A minibinder against a mycobacterial Rieske protein

A tryptophan offered its backbone for strand pairing and its broad ring for nonpolar contact at the heart of this site on a Rieske 2Fe-2S domain-containing protein from Mycobacterium. All structures and binding outcomes described here came from computation, and none from experiment.

Target sequence, possibly one domain of the protein: MAKPPLSMKPTGWFQVAWSDEISAGDVHKMHYFGREMVAWRAQSGRLTVMDAYCEHLGAHLGFGGHVEGEVIECAFHGWQWNHDGRNVCIPYEKRPNRGRKMRTYPVVERNESAYIWHDVEGREPYFDVPDIFASFDDGSSL

Starting binder, 66 residues: MNEIEEYREEKNKEILIVARSKDLKLAARFLFQRIEKRLKKTGKRFRKNFPRWDNYYYLQAIVDKR

Structure prediction before any mutation:
Amino acid sequence: MAKPPLSMKPTGWFQVAWSDEISAGDVHKMHYFGREMVAWRAQSGRLTVMDAYCEHLGAHLGFGGHVEGEVIECAFHGWQWNHDGRNVCIPYEKRPNRGRKMRTYPVVERNESAYIWHDVEGREPYFDVPDIFASFDDGSSL
Amino acid sequence: MNEIEEYREEKNKEILIVARSKDLKLAARFLFQRIEKRLKKTGKRFRKNFPRWDNYYYLQAIVDKR
Repeated sequence: MAKPPLSMKPTGWFQVAWSDEISAGDVHKMHYFGREMVAWRAQSGRLTVMDAYCEHLGAHLGFGGHVEGEVIECAFHGWQWNHDGRNVCIPYEKRPNRGRKMRTYPVVERNESAYIWHDVEGREPYFDVPDIFASFDDGSSL
Repeated sequence: MNEIEEYREEKNKEILIVARSKDLKLAARFLFQRIEKRLKKTGKRFRKNFPRWDNYYYLQAIVDKR
């Protein structure tokens, strides 16, 4: 076929990391779709991808930020953000800030890889990451 | 009906393979068949992207030639 039209901001699932590059407790910096992002892995093993800049005062979570159990903590003032990008702790306040939310990206791990969803119209995912190796293993022998 | 089309490009010391289909699983199987031999020969993993537009999946595999 002729060269397909490849968009700079396409719709679909895009590999941003190998799953084995990001261990529990890691914060991994990345740049996709014109945005600075971080991927971080909670102690449970859950991977989260969000904008890199903390919604408090704009510190980059990839520089000095760290995982604390199931949240990522910003190095500047210790604000903690959960898997949904919601602030769940401010160490010097009684309550989290309910008006602040980090943008998160749908993430799926499959094929030894981490993928994020991007859509040119902002739609939520409407197809799954294919299992490349399962198609190979569906009874067709090795 | 032949529901698979392939595009292949080699530049900047990378190989790009694109499998185009309306059927996601068919494209995934085709893409794996194309990358399996090189993976076994070189040990290099393929970066993979799964864009979709105009009712076609354009599954992509990218590997460094070196």

That tryptophan, target Trp13, paired with Phe50 in the binder's third strand. The binder's helix lay against the target loop around Ile132, and its first strand followed the target's N-terminus. Each trial edited the reference, the best design so far, which changed only when bettered. Edits came in groups, so explanations are inferences. Edited residues are always the binder's, and their contact partners the target's.

The first trial changed Leu24 to Val, Arg45 to Val and Lys48 to Gln. Leu24 had touched target Pro130, Arg45 had met Trp18 and formed a salt bridge with Asp20, and Lys48 had hydrogen-bonded to Gln15 and Ser113. According to the structural model, binding decreased sharply. Val24 kept its contact and Gln48 still made hydrogen bonds, but Val45 only grazed Trp18. The lost charge pair was a likely cost.

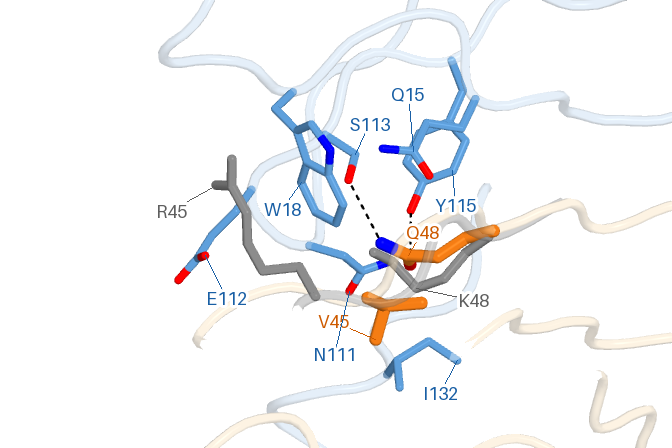
Lys48 to Gln and Arg45 to Val near target Gln15, Trp18 and Ser113, with old side chains gray, new ones orange and target residues blue. These views use one predicted model apiece and draw its polar contacts as dashes; the text follows the consensus of the predictions, so the two can differ.

Next came Tyr7 to Arg, Ala28 to Met and Arg45 to Met. Tyr7 had covered target Met1 through Pro4, Ala28 had touched Pro130, and Arg45 had held Trp18 and Asp20. Predicted affinity trailed far behind that of the reference. The binder could not be placed reliably, leaving its contacts unknown.

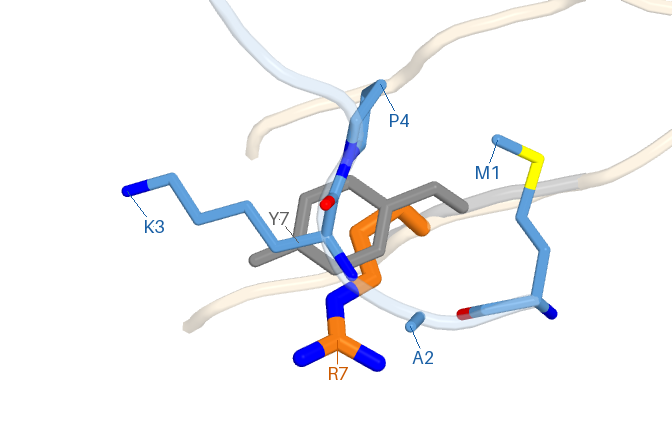
Tyr7 to Arg, laid onto the earlier pose beside target Met1 through Pro4.

The third trial made Phe32 to His, Lys48 to Leu and Pro51 to Ile. Phe32 had rested against target Ile132, Phe133 and Phe136, Lys48 against Gln15, Ser113 and Tyr115, and Pro51 against Phe14. These edits boosted predicted binding, and all three entered the reference. His32 hydrogen-bonded to Ser135, Leu48 reached Ile132 while keeping a backbone bond to Gln15, and Ile51 added Met8. Greater nonpolar contact along the strand may have helped.

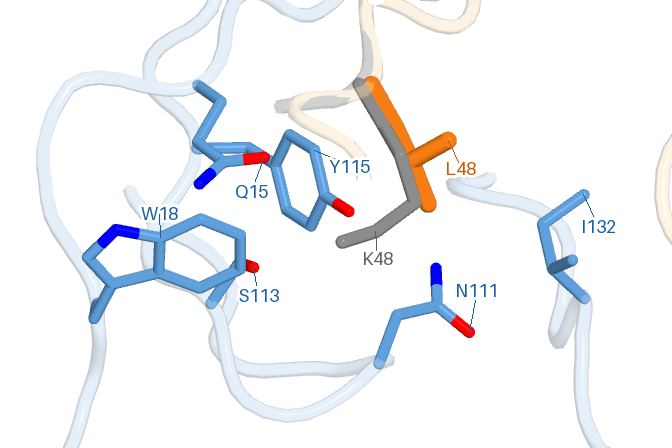
Lys48 to Leu among target Gln15, Asn111, Tyr115 and Ile132.

Leu16 to Glu, Arg29 to Glu and Tyr57 to Phe followed. Only Tyr57 had a steady partner, target Phe127. In the model, binding fell steeply. Phe57 kept that partner and neither glutamate found one, although the binder's first strand lost contacts. The edited sites offered no direct explanation.

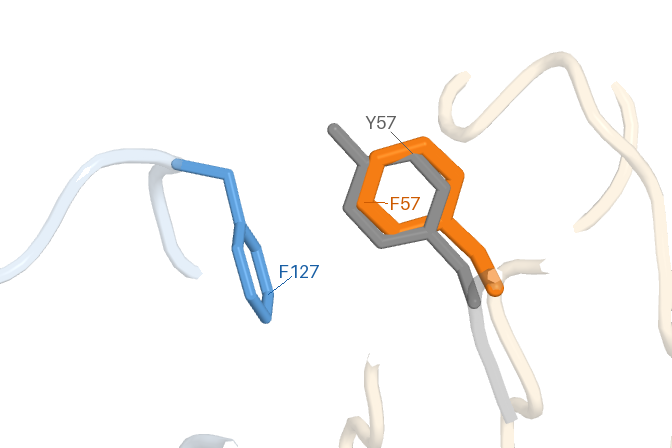
Tyr57 to Phe beside target Phe127.

The fifth trial changed Glu5 to Arg, Ile35 to Glu and Arg47 to Val, at positions touching target Met1, Phe133 and Trp18, respectively. Computed affinity trailed that of the reference. Arg5 stayed with Met1, Val47 turned to Gln15, and Glu35 had no lasting contact. A carboxylate was probably a poor neighbor for the nonpolar Phe133.

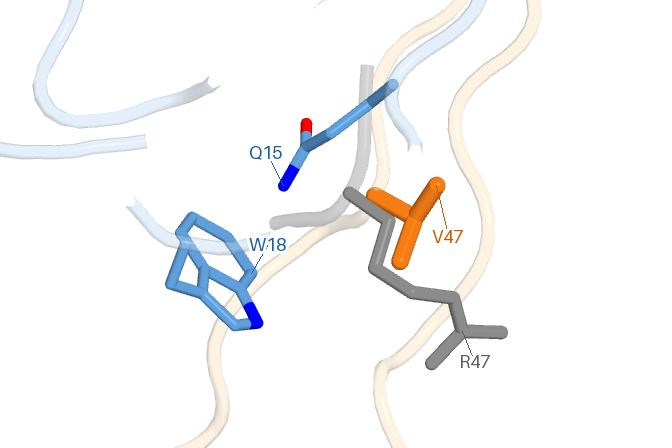
Arg47 to Val near target Gln15 and Trp18.

The sixth combined Arg29 to Glu, Phe46 to Ile and Tyr58 to Phe. Arg29 had no steady partner, Phe46 brushed target Gln15 and Trp18, and Tyr58 lay against Pro4 and Met8. Predicted binding was essentially unaltered, and the reference stood. Glu29 and Ile46 made only glancing contacts, while Phe58 exchanged Met8 for Leu6. The edits were either individually tolerated or offset one another.

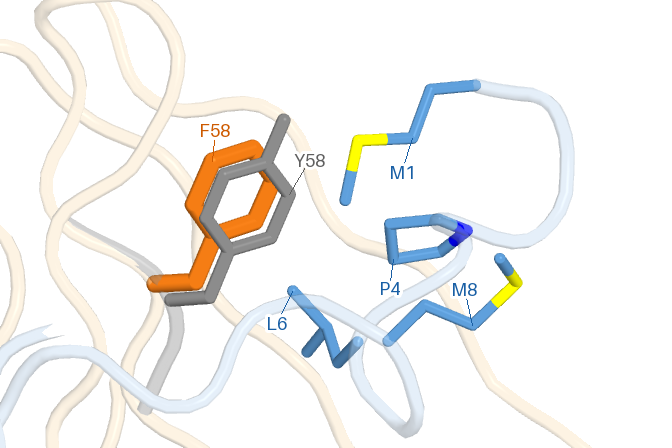
Tyr58 to Phe near target Pro4, Leu6 and Met8.

Then came Arg20 to Met, His32 to Trp and Leu48 to Gln. Arg20 had touched target Met1, His32 had met Ile132, Ser135 and Phe136, and Leu48 had met Gln15, Asn111 and Ile132. According to the model, binding decreased. Met20 lost Met1, and Trp32 traded the Ser135 bond for Phe133 contact. Gln48 hydrogen-bonded to Asn111, Ser113 and Tyr115 but left Ile132. Polar groups pay to shed water, so added hydrogen bonds need not bring a net gain.

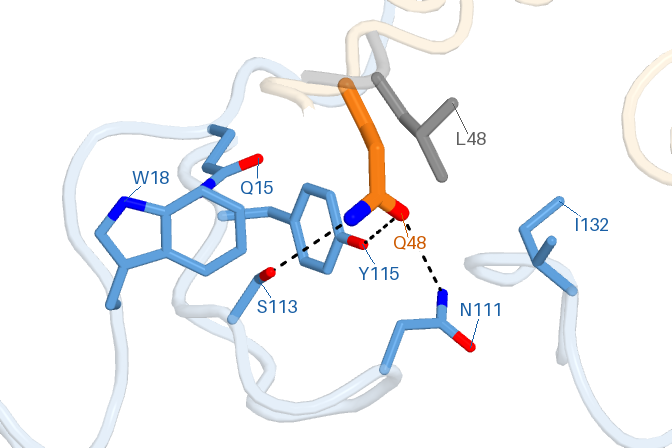
Leu48 to Gln among target Asn111, Ser113, Tyr115 and Ile132.

The eighth trial made Leu24 to Trp, Ile35 to Val and Leu59 to Trp. Leu24 had touched target Pro130, Ile35 had touched Phe133, and Leu59 had skimmed Pro130 and Ile132. Expected affinity fell far short of the reference's. Both tryptophans met Pro130, while the shorter Val35 lost Phe133. Two bulky rings at one proline may have disturbed the fit.

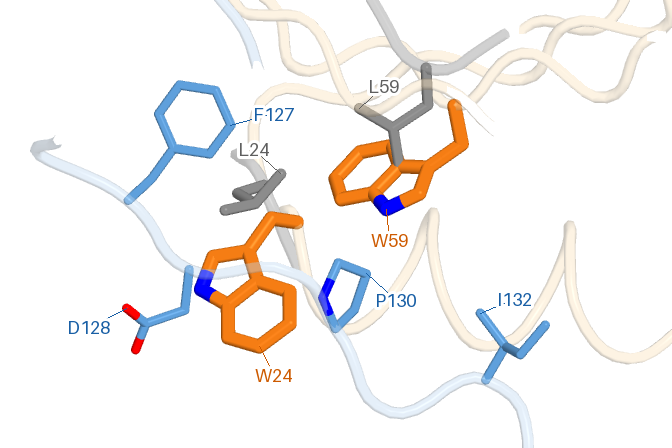
Leu24 to Trp and Leu59 to Trp around target Pro130 and Ile132.

The ninth changed Glu9 to Leu, Ala28 to Glu and Phe46 to Gln. Glu9 had formed a salt bridge with target Lys3, while Ala28 lightly touched Pro130 and Ile132, and Phe46 grazed Gln15 and Trp18. These edits greatly reduced predicted binding. Leu9 lost Lys3, Gln46 remained marginal, and Glu28 pressed against Pro130 and Ile132. Breaking a charge pair and placing a charge against nonpolar residues were both plausible costs.

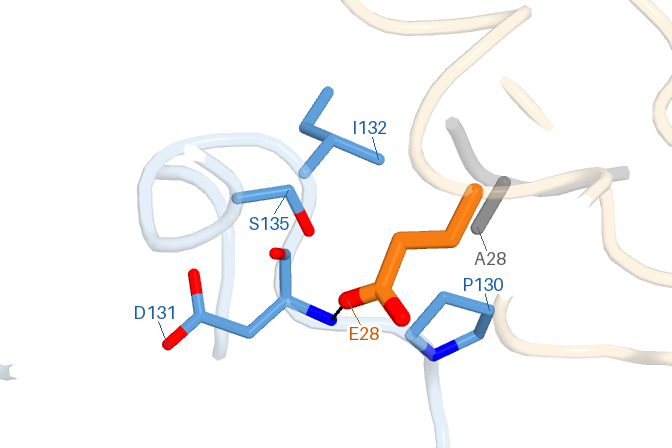
Ala28 to Glu beside target Pro130 and Ile132.

Glu5 to Tyr, Phe50 to Gln and Trp53 to Asp came next. Glu5 had touched target Met1, and Trp53 had covered Pro5, Met8 and Lys9. Phe50 had nestled among Trp13, Tyr115, Val129, Pro130 and Ile132. The model showed a large decrease in binding. Tyr5 kept Met1, but Asp53 found no partner, and Gln50 lost Val129 and Ile132 despite retaining its backbone pairing. Small polar groups apparently could not replace the two rings.

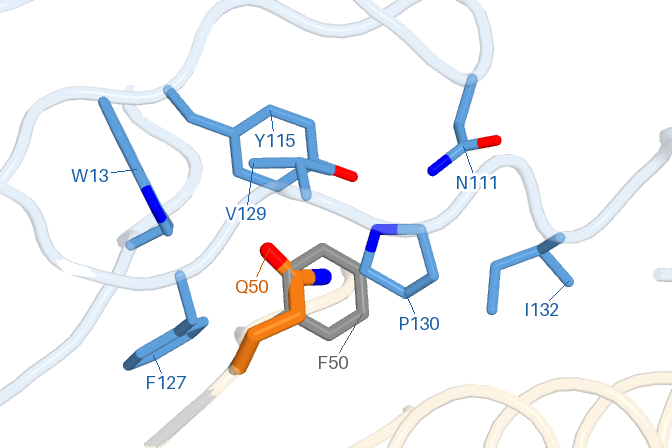
Phe50 to Gln among target Trp13, Tyr115, Val129, Pro130 and Ile132.

The eleventh trial made Arg20 to Ser, Leu31 to Gln and Leu59 to Ile. Arg20 had lain against target Met1, both leucines had brushed Ile132, and Leu59 also Pro130. Predicted affinity was below that of the reference. Ser20 scarcely reached Met1, and the other two had no steady contact. Several small losses may have added up.

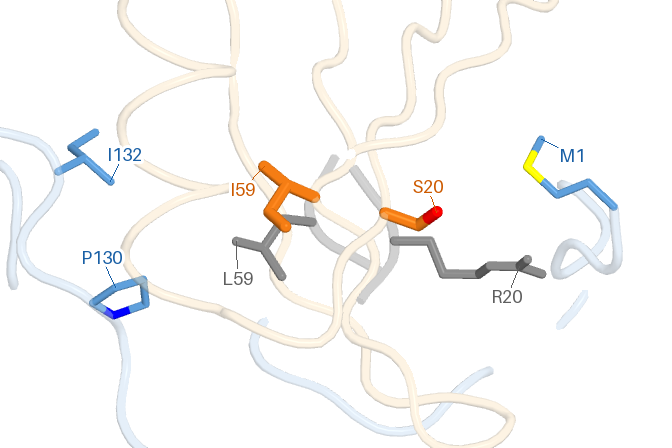
Arg20 to Ser and Leu59 to Ile, with target Met1, Pro130 and Ile132.

The twelfth combined Tyr7 to His, Arg45 to Gln and Tyr58 to Gly. The tyrosines had flanked the target's N-terminal segment, sharing Pro4, and Arg45 had held Trp18 and Asp20. Computed binding was much reduced. The binder shifted, and none of the new residues held a contact, suggesting that supports had been removed from separate parts of the interface.

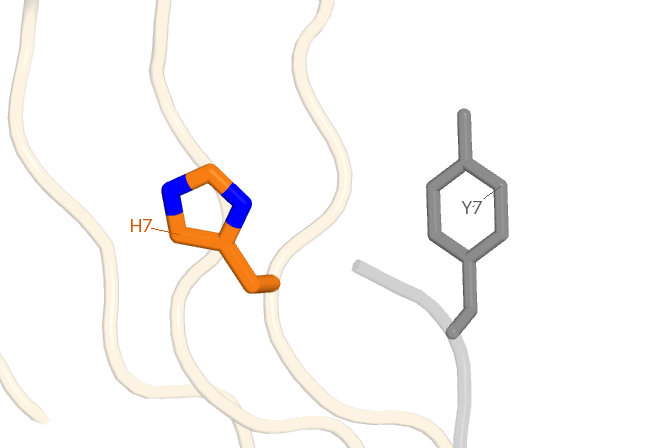
Tyr7 to His, with the old binder laid onto the new pose and no target residue close enough to draw.

Leu39 to Ile, Arg47 to Ile and Tyr58 to Phe followed. Leu39 had touched target Phe133 and Leu142, Arg47 had touched Trp18, and Tyr58 had touched Pro4 and Met8. According to the model, binding increased, and all three were carried forward. Ile39 only grazed Phe133, Ile47 met Gln15, and Phe58 met Pro4 and Leu6. Elsewhere, binder Asp64 hydrogen-bonded to target Trp18, and binder Arg66 formed a salt bridge with target Glu21. Moving position 47 off Trp18 may have admitted the binder's tail, although Val47 had not come with this gain.

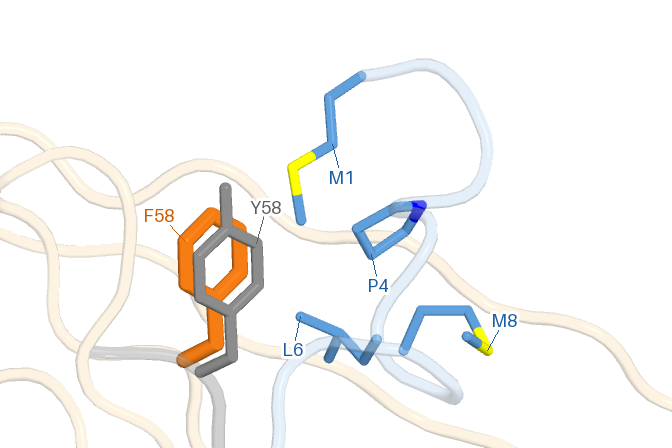
Tyr58 to Phe with target Met1, Pro4, Leu6 and Met8.

The fourteenth trial changed Glu9 to Asp, Ile39 to Arg and Arg52 to Leu. Glu9 had paired with target Lys3, Ile39 had skimmed Phe133, and Arg52 had met Tyr126 and Phe127 while pairing with the Thr11 backbone. Predicted affinity trailed that of the new reference. Leu52 preserved those contacts and Arg39 remained peripheral, but Asp9 lost Lys3. The same charge on a shorter side chain apparently did not suffice.

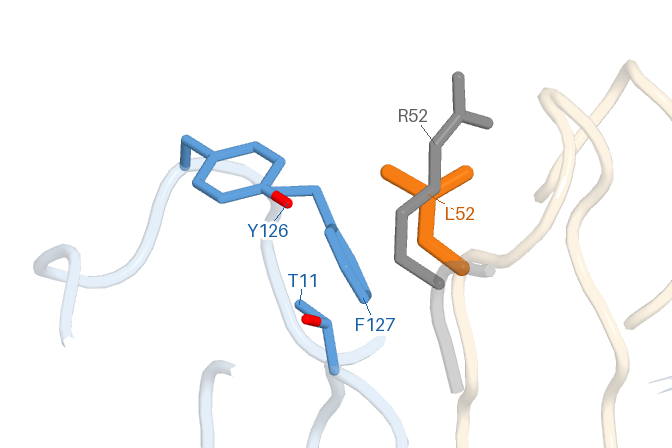
Arg52 to Leu beside target Thr11, Tyr126 and Phe127.

Next were Ile35 to Ala, Arg45 to His and Leu48 to Ile. Ile35 by then had no steady partner, Arg45 held target Trp18 and Asp20, and Leu48 met Gln15 and Ile132. These edits sharply reduced modelled binding. Ala35 made no contact, His45 lost the salt bridge, and Ile48 kept its bond to Gln15 but lost Ile132. Histidine probably lacked the reach and charge, and isoleucine the shape.

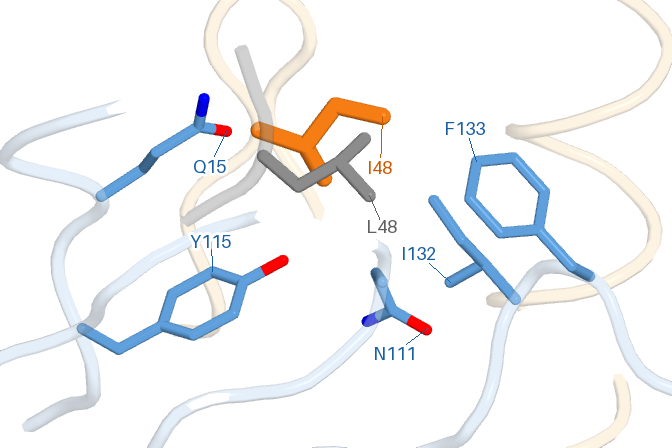
Leu48 to Ile near target Gln15 and Ile132.

The sixteenth trial made Glu9 to Trp, Lys25 to Tyr and Ile51 to Trp. Glu9 had bridged to target Lys3, Lys25 had no steady partner, and Ile51 had touched Leu6, Lys9 and Phe14. The model indicated weaker binding. Tyr25 reached Pro130 and Trp51 met Pro5, Pro10 and Phe14, but Trp9 engaged nothing. The added aromatic surface seemingly did not repay the lost contacts.

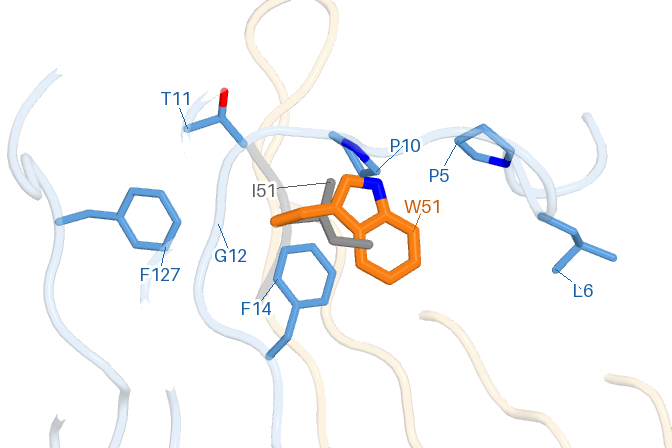
Ile51 to Trp among target Pro5, Leu6, Pro10 and Phe14.

The seventeenth combined Glu9 to Arg, Leu16 to Glu and Phe58 to Tyr. Glu9 had paired with target Lys3, Leu16 had brushed it, and Phe58 had touched Pro4 and Leu6. Expected affinity fell below that of the reference. Arg9 moved to Leu6, Glu16 had no partner, and Tyr58 exchanged Leu6 for a hydrogen bond to the Ala2 backbone. Once more, the missing salt bridge was a likely contributor.

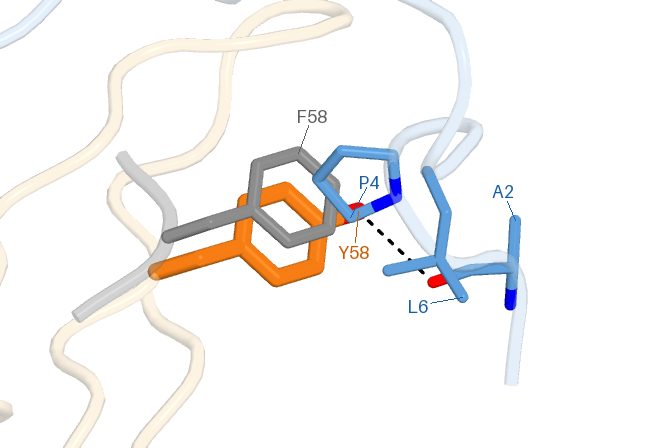
Phe58 to Tyr near target Ala2, Pro4 and Leu6.

The best design came from the thirteenth trial and carried His32, Ile39, Ile47, Leu48, Ile51 and Phe58. It was predicted to bind far better than the start, with a confidently modelled interface.

Final binder: MNEIEEYREEKNKEILIVARSKDLKLAARFLHQRIEKRIKKTGKRFILNFIRWDNYYFLQAIVDKR

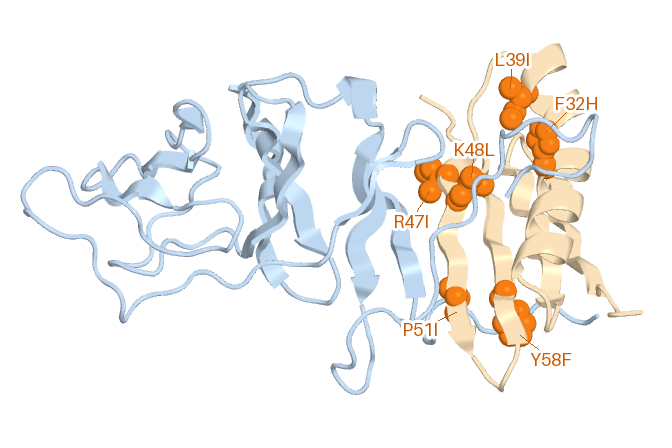
The whole final complex, with the target pale blue, the binder pale orange and side chains changed from the start as orange spheres.

The predictions favored a binder strand running along target Thr11 to Gln15, with Phe50 in the nonpolar cluster around target Trp13. Beside it they favored Leu48 against target Ile132, Ile51 against Phe14 and, more tentatively, Ile47 against Gln15. The target's N-terminal segment suited rings at binder positions 7, 53 and 58. Charge was best placed at the margins, with binder Arg45 facing target Asp20, Glu9 facing Lys3, and Arg66 facing Glu21.

Every trial that replaced binder Arg45 or Glu9 lowered predicted binding, although neither was edited alone. The predictions also argued against polar replacements at binder positions 48 and 50, carboxylates at 28 and 35 beside the target's nonpolar loop, and bulky rings crowding target Pro130.